# Nanobody design against a Methylococcaceae DUF4288 protein

The starting design is a 118-residue nanobody (VHH) that sits against a largely helical surface of a DUF4288 domain-containing protein from unclassified Methylococcaceae. Nothing has been tested at the bench, so all structures and all changes in binding are computed predictions.

Target sequence: MVKHSEMLKIDGTYQIISAEAPVQLDNPVCDIDRETARQNALADAREDWGSDYSMVQYVLNKDMDAYDDICAMEKSAVYLEVLNEASSAWYPDFSMVKYSLEKDLEAYKDVQ

Starting nanobody: QVQLVESGGGLVQAGGSLRLSCAASRSNRTFYLMGWYRQAPGKQRELVADIDSDGSTNYADSVKGRFTIARDNAKNTAYLQMNSLKPEDTAVYYCNAKRSPFPPAGLWGQGTQVTVSS

Structure prediction before any mutation:
Amino acid sequence: MVKHSEMLKIDGTYQIISAEAPVQLDNPVCDIDRETARQNALADAREDWGSDYSMVQYVLNKDMDAYDDICAMEKSAVYLEVLNEASSAWYPDFSMVKYSLEKDLEAYKDVQ
Amino acid sequence: QVQLVESGGGLVQAGGSLRLSCAASRSNRTFYLMGWYRQAPGKQRELVADIDSDGSTNYADSVKGRFTIARDNAKNTAYLQMNSLKPEDTAVYYCNAKRSPFPPAGLWGQGTQVTVSS
């Protein structure tokens, strides 16, 4: 029987866990339907901006544009790995998820 | 609406130390960047120090070696340890926290006065 170690981000830090089951990397953004994702992003924008409706709308629109961009990208293994880390840090701030994802994917390409 | 609460300012003799704290009133998730700016009478507001969510720091040249910024992401709190204070450090110190590198600009605290007497 072959076991492999995997890392899991807990409370903002990676921890090595011993897992026997296959690691399936779900898409933590695109597996959530768009309207549910939008409601989460809206609640997040309201937490920051309250009744400044123009600012809430602006931030929400940027987040949903980012959601769409994330979900249009090629879903490679490295994409899913990096996206899971980015989402754990920033969800439901999709603008920051996208920023973090693209930055880390570019860094990955640069060290190949 | 999230608010930033500064504390730790006051009056101190030259050569003394102060520690400023800035806590988000509601902690719902990590800020991308937290930092301290200061404004002396008749001067423009200037960056003192900032720290990103990964712990990377940036300091104004005038404070390097004397000031240390730190953050506790679990508490959404930033700290500025100010050592070897000089009269030139006298200013109102403002906390700033940003959700992202993109517009709009971040949230600001109300400021805390630091006065360094000779």

Residues are numbered sequentially along each chain, without an antibody numbering scheme. The nanobody meets an acidic patch on the target, where its Arg29 in CDR1 forms salt bridges with Asp44 and Asp93, its Arg99 in CDR3 pairs with Asp48, and its framework Val2 makes a backbone hydrogen bond with Glu47.

The rest of the site is mostly nonpolar. The nanobody's Tyr32 and Ser53 rest against the target's Trp90, with Tyr32 also reaching Met96. Along CDR3, Ser100, Pro101 and Phe102 cover the target's Met96 and Tyr99, while Pro104 lies against its Trp49, Met55 and Tyr58.

All substitutions are in the nanobody. Each design is made from, and compared with, the parent sequence, meaning the best one up to that point.

## CDR3 and the target's aromatic residues

Y32H/R99G is predicted to weaken binding greatly. The model cannot place this design with confidence. Histidine offers a smaller, more polar ring than Tyr32 to the target's Trp90 and Met96, and glycine has no side chain to replace the salt bridge from Arg99 to the target's Asp48. Either loss could be responsible.

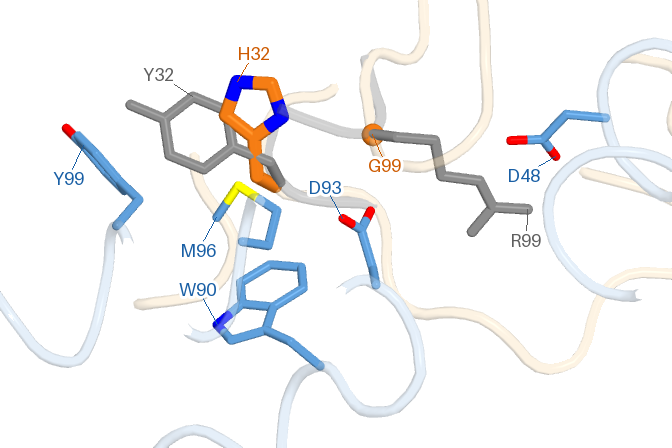
Y32H/R99G laid onto the parent's pose near target Asp48, Trp90 and Met96, with old side chains in gray, new ones in orange and target residues in blue. Only one of the repeated predictions is pictured each time, with dashes for its possible hydrogen bonds; the text counts only contacts that most of the models share.

F102T is predicted to weaken binding. In the parent sequence, the Phe102 ring rests against the target's Tyr99. Threonine is short and partly polar, so it probably cannot cover that aromatic surface, although no dependable pose emerges to confirm this.

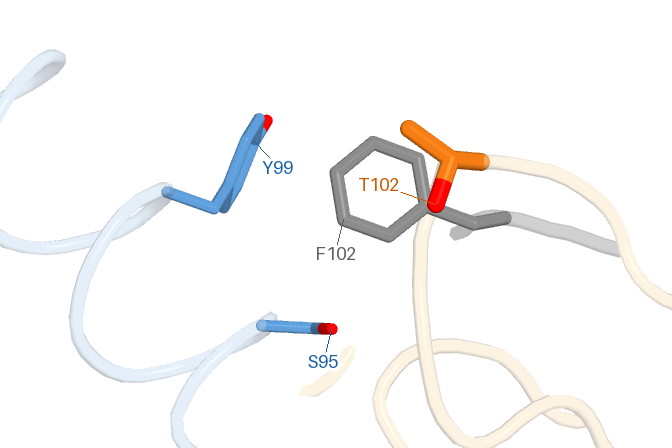
F102T beside target Ser95 and Tyr99.

With P104S, the prediction is for weaker binding. Pro104 fits against the target's Trp49, Met55 and Tyr58, and its ring also restricts the CDR3 backbone. Serine gives up both nonpolar surface and rigidity, either of which might explain the result. Its placement on the target is uncertain.

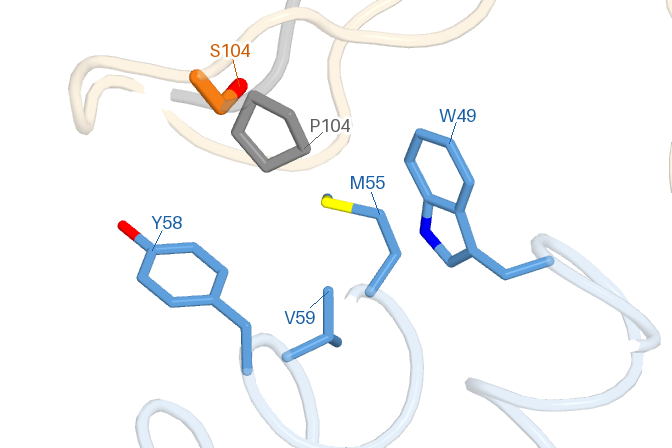
P104S with target Trp49, Met55, Tyr58 and Val59.

## CDR1, from Trp90 to the acidic patch

T30R is predicted to strengthen binding. Thr30 only grazes the target's Trp90, whereas arginine lies against it. A long side chain ending in a flat, positive group suits a tryptophan ring, and the added charge may also suit this acidic target. Elsewhere, the nanobody's Arg29 gains a salt bridge to Asp48 and its Gln1 meets Gly50. T30R enters the parent sequence.

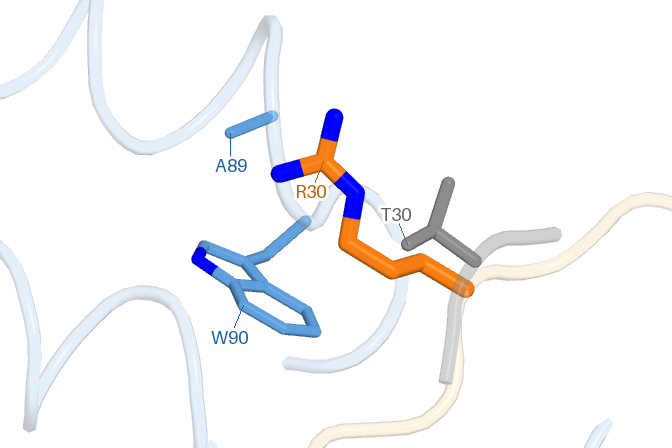
T30R next to target Ala89 and Trp90.

N28D is expected to weaken binding. Neither residue at this position holds a steady contact with the target, but the surrounding loop adjusts. The nanobody's Ser27 loses a hydrogen bond to Glu47 and its Arg29 no longer rests against Asp44, while its Arg26 and Arg99 gain salt bridges to Glu47 and Asp44, respectively. These mixed changes do not settle the cause. Negative charge near the acidic patch is a plausible one.

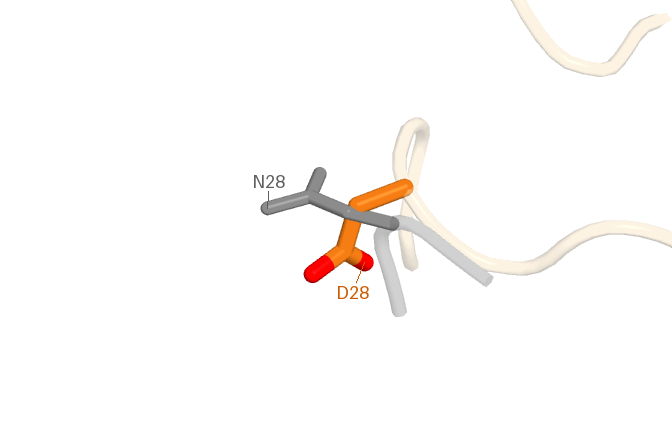
N28D, with no target residue close enough to be drawn.

For R30M/Y32V, the model predicts much weaker binding. It finds no reliable arrangement of the complex. Methionine keeps a long side chain for the target's Trp90 but drops the positive charge, and valine removes the ring that meets the target's Met96. Their separate costs are unknown.

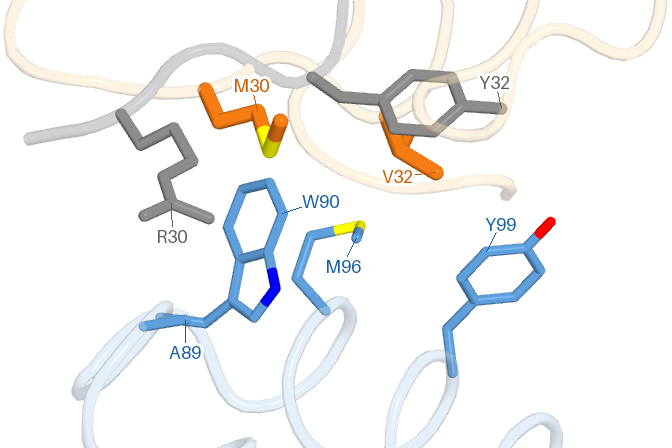
R30M/Y32V near target Ala89, Trp90, Met96 and Tyr99.

R29E is predicted to weaken binding sharply. In the parent sequence, Arg29 pairs with the target's Asp44 and Asp48. Glutamate would put a negative charge among those carboxylates, probably turning attraction into repulsion, and the design has no well-defined pose.

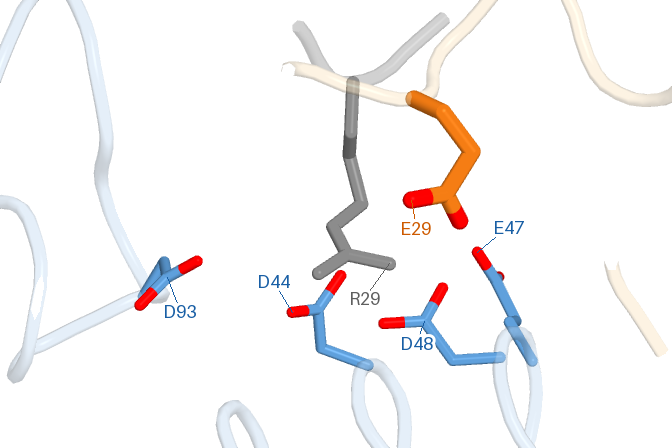
R29E among target Asp44, Glu47, Asp48 and Asp93.

R29D likewise brings a large predicted weakening of binding. Aspartate is shorter than glutamate but equally unable to replace the arginine's salt bridges, and the pose is again unresolved. The matching results suggest that the charge is the problem at either length.

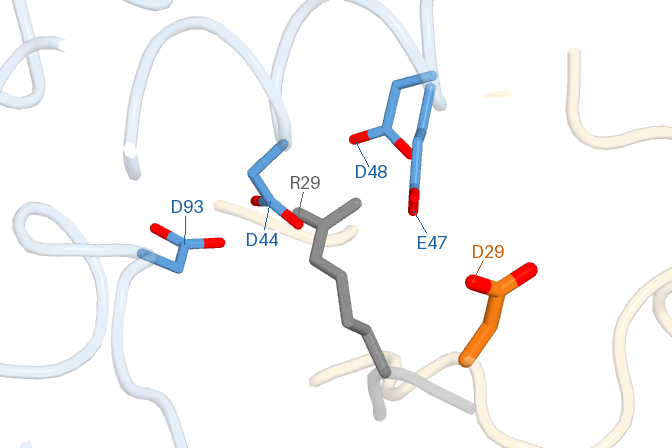
R29D facing target Asp44, Glu47, Asp48 and Asp93.

R30N/R99N is predicted to weaken binding substantially. Asparagine can form hydrogen bonds, but it has neither the reach of Arg30 along the target's Trp90 nor the charge that Arg99 offers to the target's Asp48. The model cannot settle on a complex, and the loss cannot be assigned to one arginine.

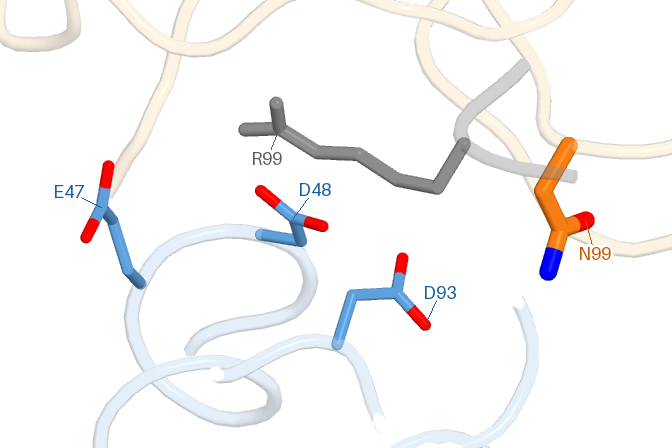
R99N laid onto the parent's pose, near target Glu47, Asp48 and Asp93.

## CDR3 along the target's helices

P101M is predicted to weaken binding. Methionine keeps the proline's contacts with the target's Met96 and Tyr99, and the neighboring Phe102 now reaches the target's Ser95. In CDR1, however, Ser27 loses its hydrogen bond to the target's Glu47 and Arg29 loses its salt bridge to Asp48. Proline may help by holding a loop shape that lets both parts of the interface fit at once.

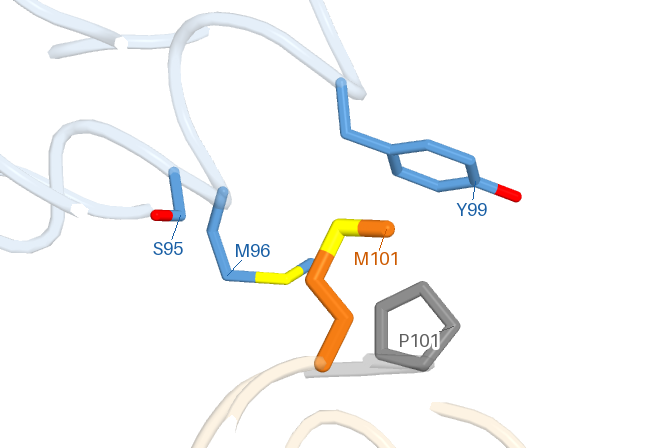
P101M against target Ser95, Met96 and Tyr99.

Binding is also predicted to weaken with R99Q/G106S. Gln99 lies against the target's Asp48 and Trp49 and hydrogen bonds to both, but the salt bridge is gone. Ser106 has no steady contact, where glycine brushed Trp49. The nanobody's N-terminus also shifts, with Val2 moving its backbone hydrogen bond from Glu47 to Asp48. Neutral hydrogen bonds may be a poor exchange for the charge pair, though losing glycine's flexibility could matter too.

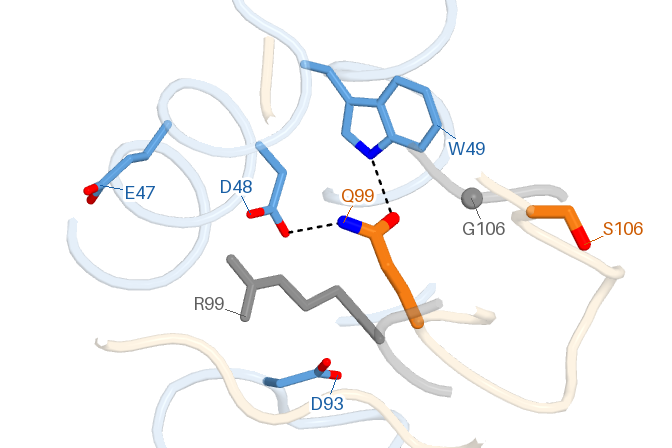
R99Q/G106S with target Glu47, Asp48, Trp49 and Asp93.

P103I leaves predicted binding about the same. Proline has only a glancing contact with the target's Tyr58, while isoleucine meets Tyr58, Val59 and Lys62. The nanobody's Asp54 and Arg99 also gain salt bridges, to Lys103 and Asp44 respectively. Against this, its Pro104 loses contact with Trp49 and its Val2 no longer rests on Glu47. The gains and losses appear to cancel, and the parent sequence keeps Pro103.

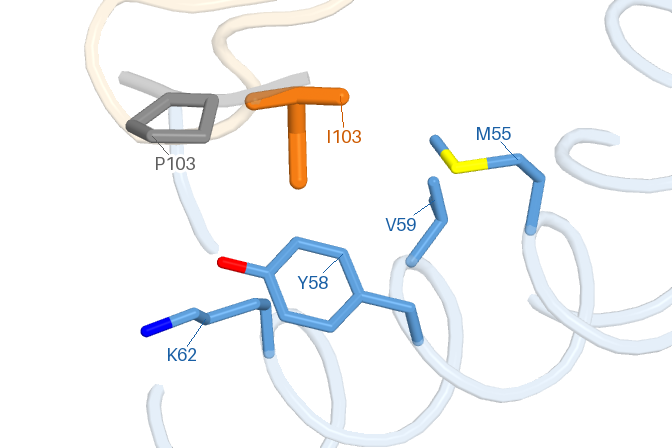
P103I near target Met55, Tyr58, Val59 and Lys62.

S100T is predicted to strengthen binding. Serine and threonine both touch the target's Met96, so the contacts alone do not explain the gain. The extra methyl group may fit the methionine more closely, or the branched side chain may steady the loop. The parent sequence now carries T30R/S100T.

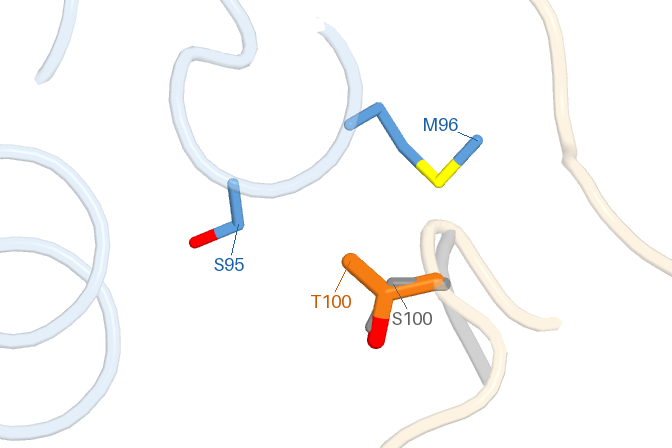
S100T beside target Ser95 and Met96.

The model expects F102N/P104E to weaken binding severely. It gives no trustworthy pose. Asparagine replaces the ring that meets the target's Tyr99, and glutamate puts a charge where proline meets the target's Trp49 and Met55. As with F102T and P104S, polar side chains seem poorly matched to these surfaces.

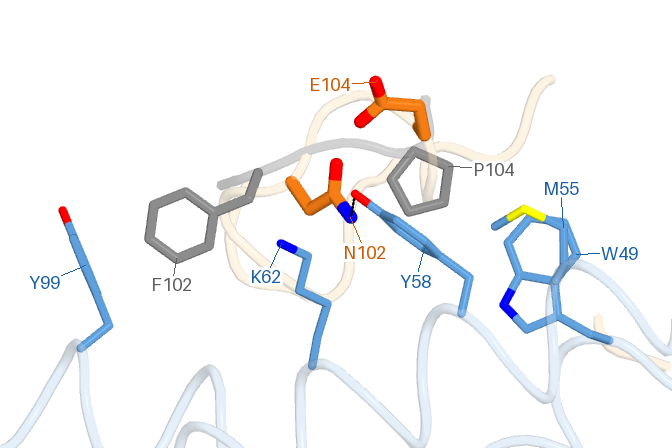
F102N/P104E with target Trp49, Met55, Tyr58, Lys62 and Tyr99.

R99F/P101F is predicted to weaken binding by a wide margin. Both rings find partners on the target: Phe99 lies against Asp48 and Trp49, and Phe101 spreads over Ser95, Met96 and Tyr99. Yet the salt bridge from position 99 to Asp48 disappears, and the nanobody's Arg29 loses a hydrogen bond to the backbone of Asp44, though its Arg26 gains a salt bridge to that residue. The added nonpolar contact apparently fails to make up for losing the charge, the proline or both.

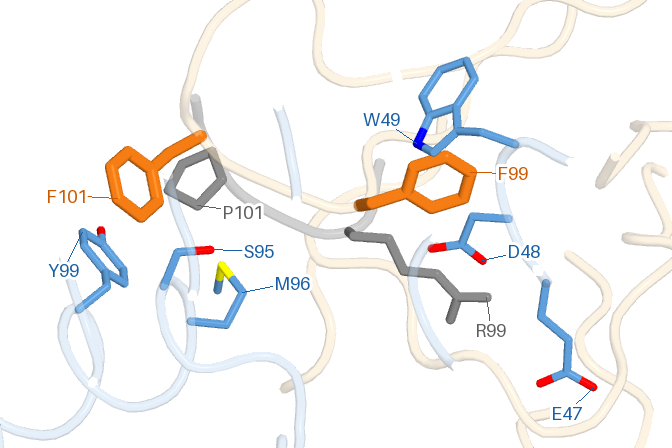
R99F/P101F near target Asp48, Trp49, Ser95, Met96 and Tyr99.

## The loops around Asp48 and Trp49

A large weakening of binding is predicted for S27P/R29Q. In the parent sequence, Ser27 hydrogen bonds to the target's Glu47, and Arg29 pairs with the target's Asp44, Asp48 and Asp93. Proline cannot donate that hydrogen bond and glutamine cannot form salt bridges. Both could contribute, and the design's position on the target is unclear.

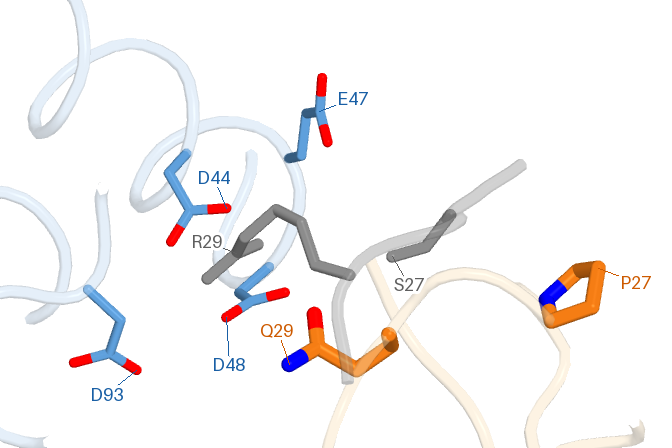
S27P/R29Q beside target Asp44, Glu47, Asp48 and Asp93.

N28D, now made in the T30R/S100T parent sequence, is predicted to weaken binding greatly. Position 28 still has no steady partner. The nanobody's Arg26 and Arg99 gain the same salt bridges as in the earlier N28D design, but its Arg29 loses close contact with Asp44 and its salt bridge to Asp93. Arg29 is disturbed in both backgrounds, which suggests that an adjacent acid interferes with it.

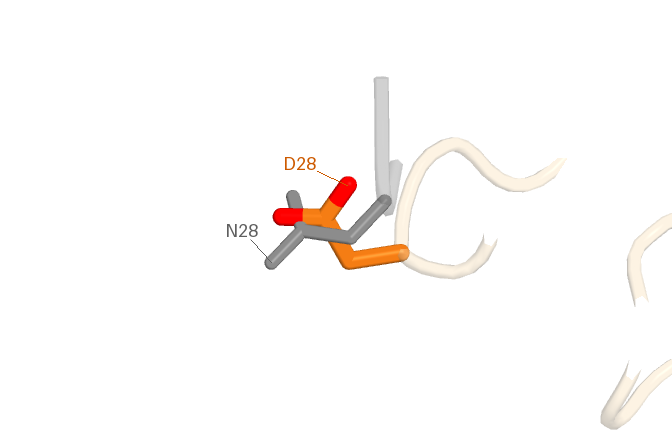
N28D in the T30R/S100T background, with no target residue near enough to show.

R29Y/R99M is predicted to weaken binding markedly. Both replacements are bulky but neutral, so neither can supply the salt bridges these arginines make with the target's aspartates. The model cannot place the design reliably. Size alone seems insufficient here, although the two substitutions are not separated.

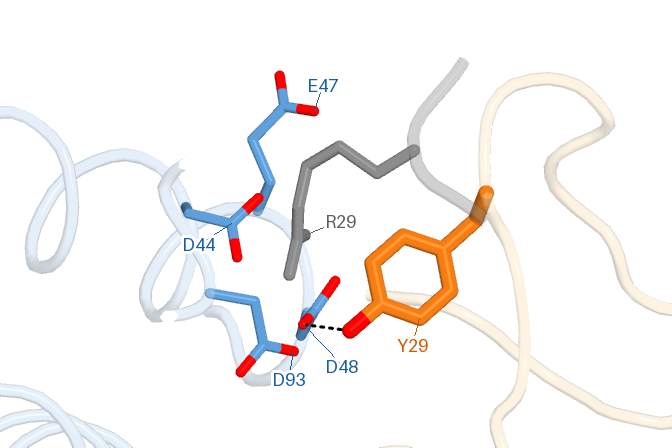
R29Y near target Asp44, Glu47, Asp48 and Asp93.

F31Y/A105I is predicted to strengthen binding. Phe31 only skims the target's Trp90, whereas Tyr31 lies against the target's Asp48 and hydrogen bonds to it, as its added hydroxyl allows. Ala105 has no steady partner, but isoleucine reaches the target's Trp49, Met55 and Tyr58, a good match for a branched nonpolar side chain. The nanobody's Arg26 also gains a salt bridge and a backbone hydrogen bond at Asp44, while its Arg29 gives up some contact there. Either substitution could account for the gain, and both are carried forward.

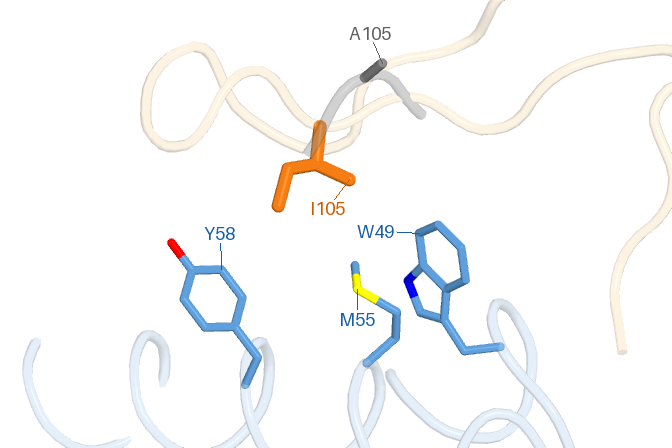
A105I with target Trp49, Met55 and Tyr58.

## The resulting interface

The best design overall is T30R/F31Y/S100T/A105I. It has a confidently modelled interface and is predicted to bind much more strongly than the starting nanobody.

Final nanobody: QVQLVESGGGLVQAGGSLRLSCAASRSNRRYYLMGWYRQAPGKQRELVADIDSDGSTNYADSVKGRFTIARDNAKNTAYLQMNSLKPEDTAVYYCNAKRTPFPPIGLWGQGTQVTVSS

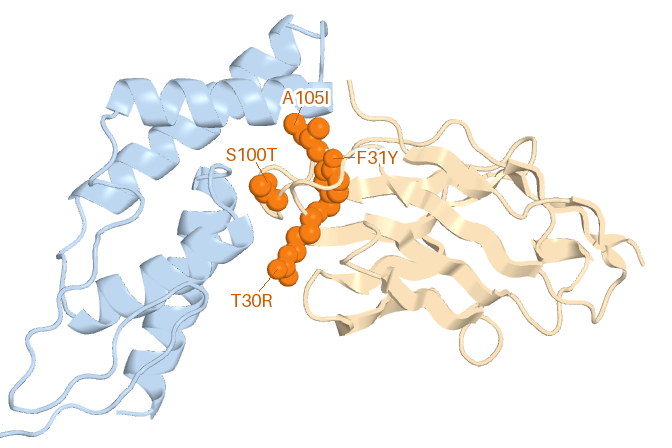
The whole final complex, with the target in pale blue, the nanobody in pale orange and side chains that differ from the start as orange spheres.

## What the target wants from a binder

The predictions favor positive charge facing the target's Asp44, Glu47, Asp48 and Asp93. In the final model, the nanobody's Arg26, Arg29 and Arg99 supply it, with Arg99 also reaching the target's Asp63. The evidence is most direct for Arg29. Every design lacking Arg99 is predicted to bind more weakly, but each also carries a second substitution. Hydrogen bonds from the nanobody's Tyr31, Asn28 and Val2 backbone complete this polar region.

On the nonpolar surfaces, the predictions favor nanobody Arg30 against Trp90, Thr100 against Met96 and Pro101 against Tyr99. Nanobody Ile105, introduced together with Tyr31, covers Trp49, Met55 and Tyr58. Tyr32 also meets the target's Met96, though its role is never isolated. Phe102 and Pro104 are favored over the polar replacements tried in earlier backgrounds, even though neither is among the main contacts of the final model. Position 103 accepts proline or isoleucine.

The predictions argue against acidic residues at nanobody positions 28 and 29, neutral replacements for the arginines at the acidic patch, polar side chains at 102 and 104, and larger, more flexible residues in place of Pro101. Extra contacts at one position are best judged by whether the rest of the interface holds.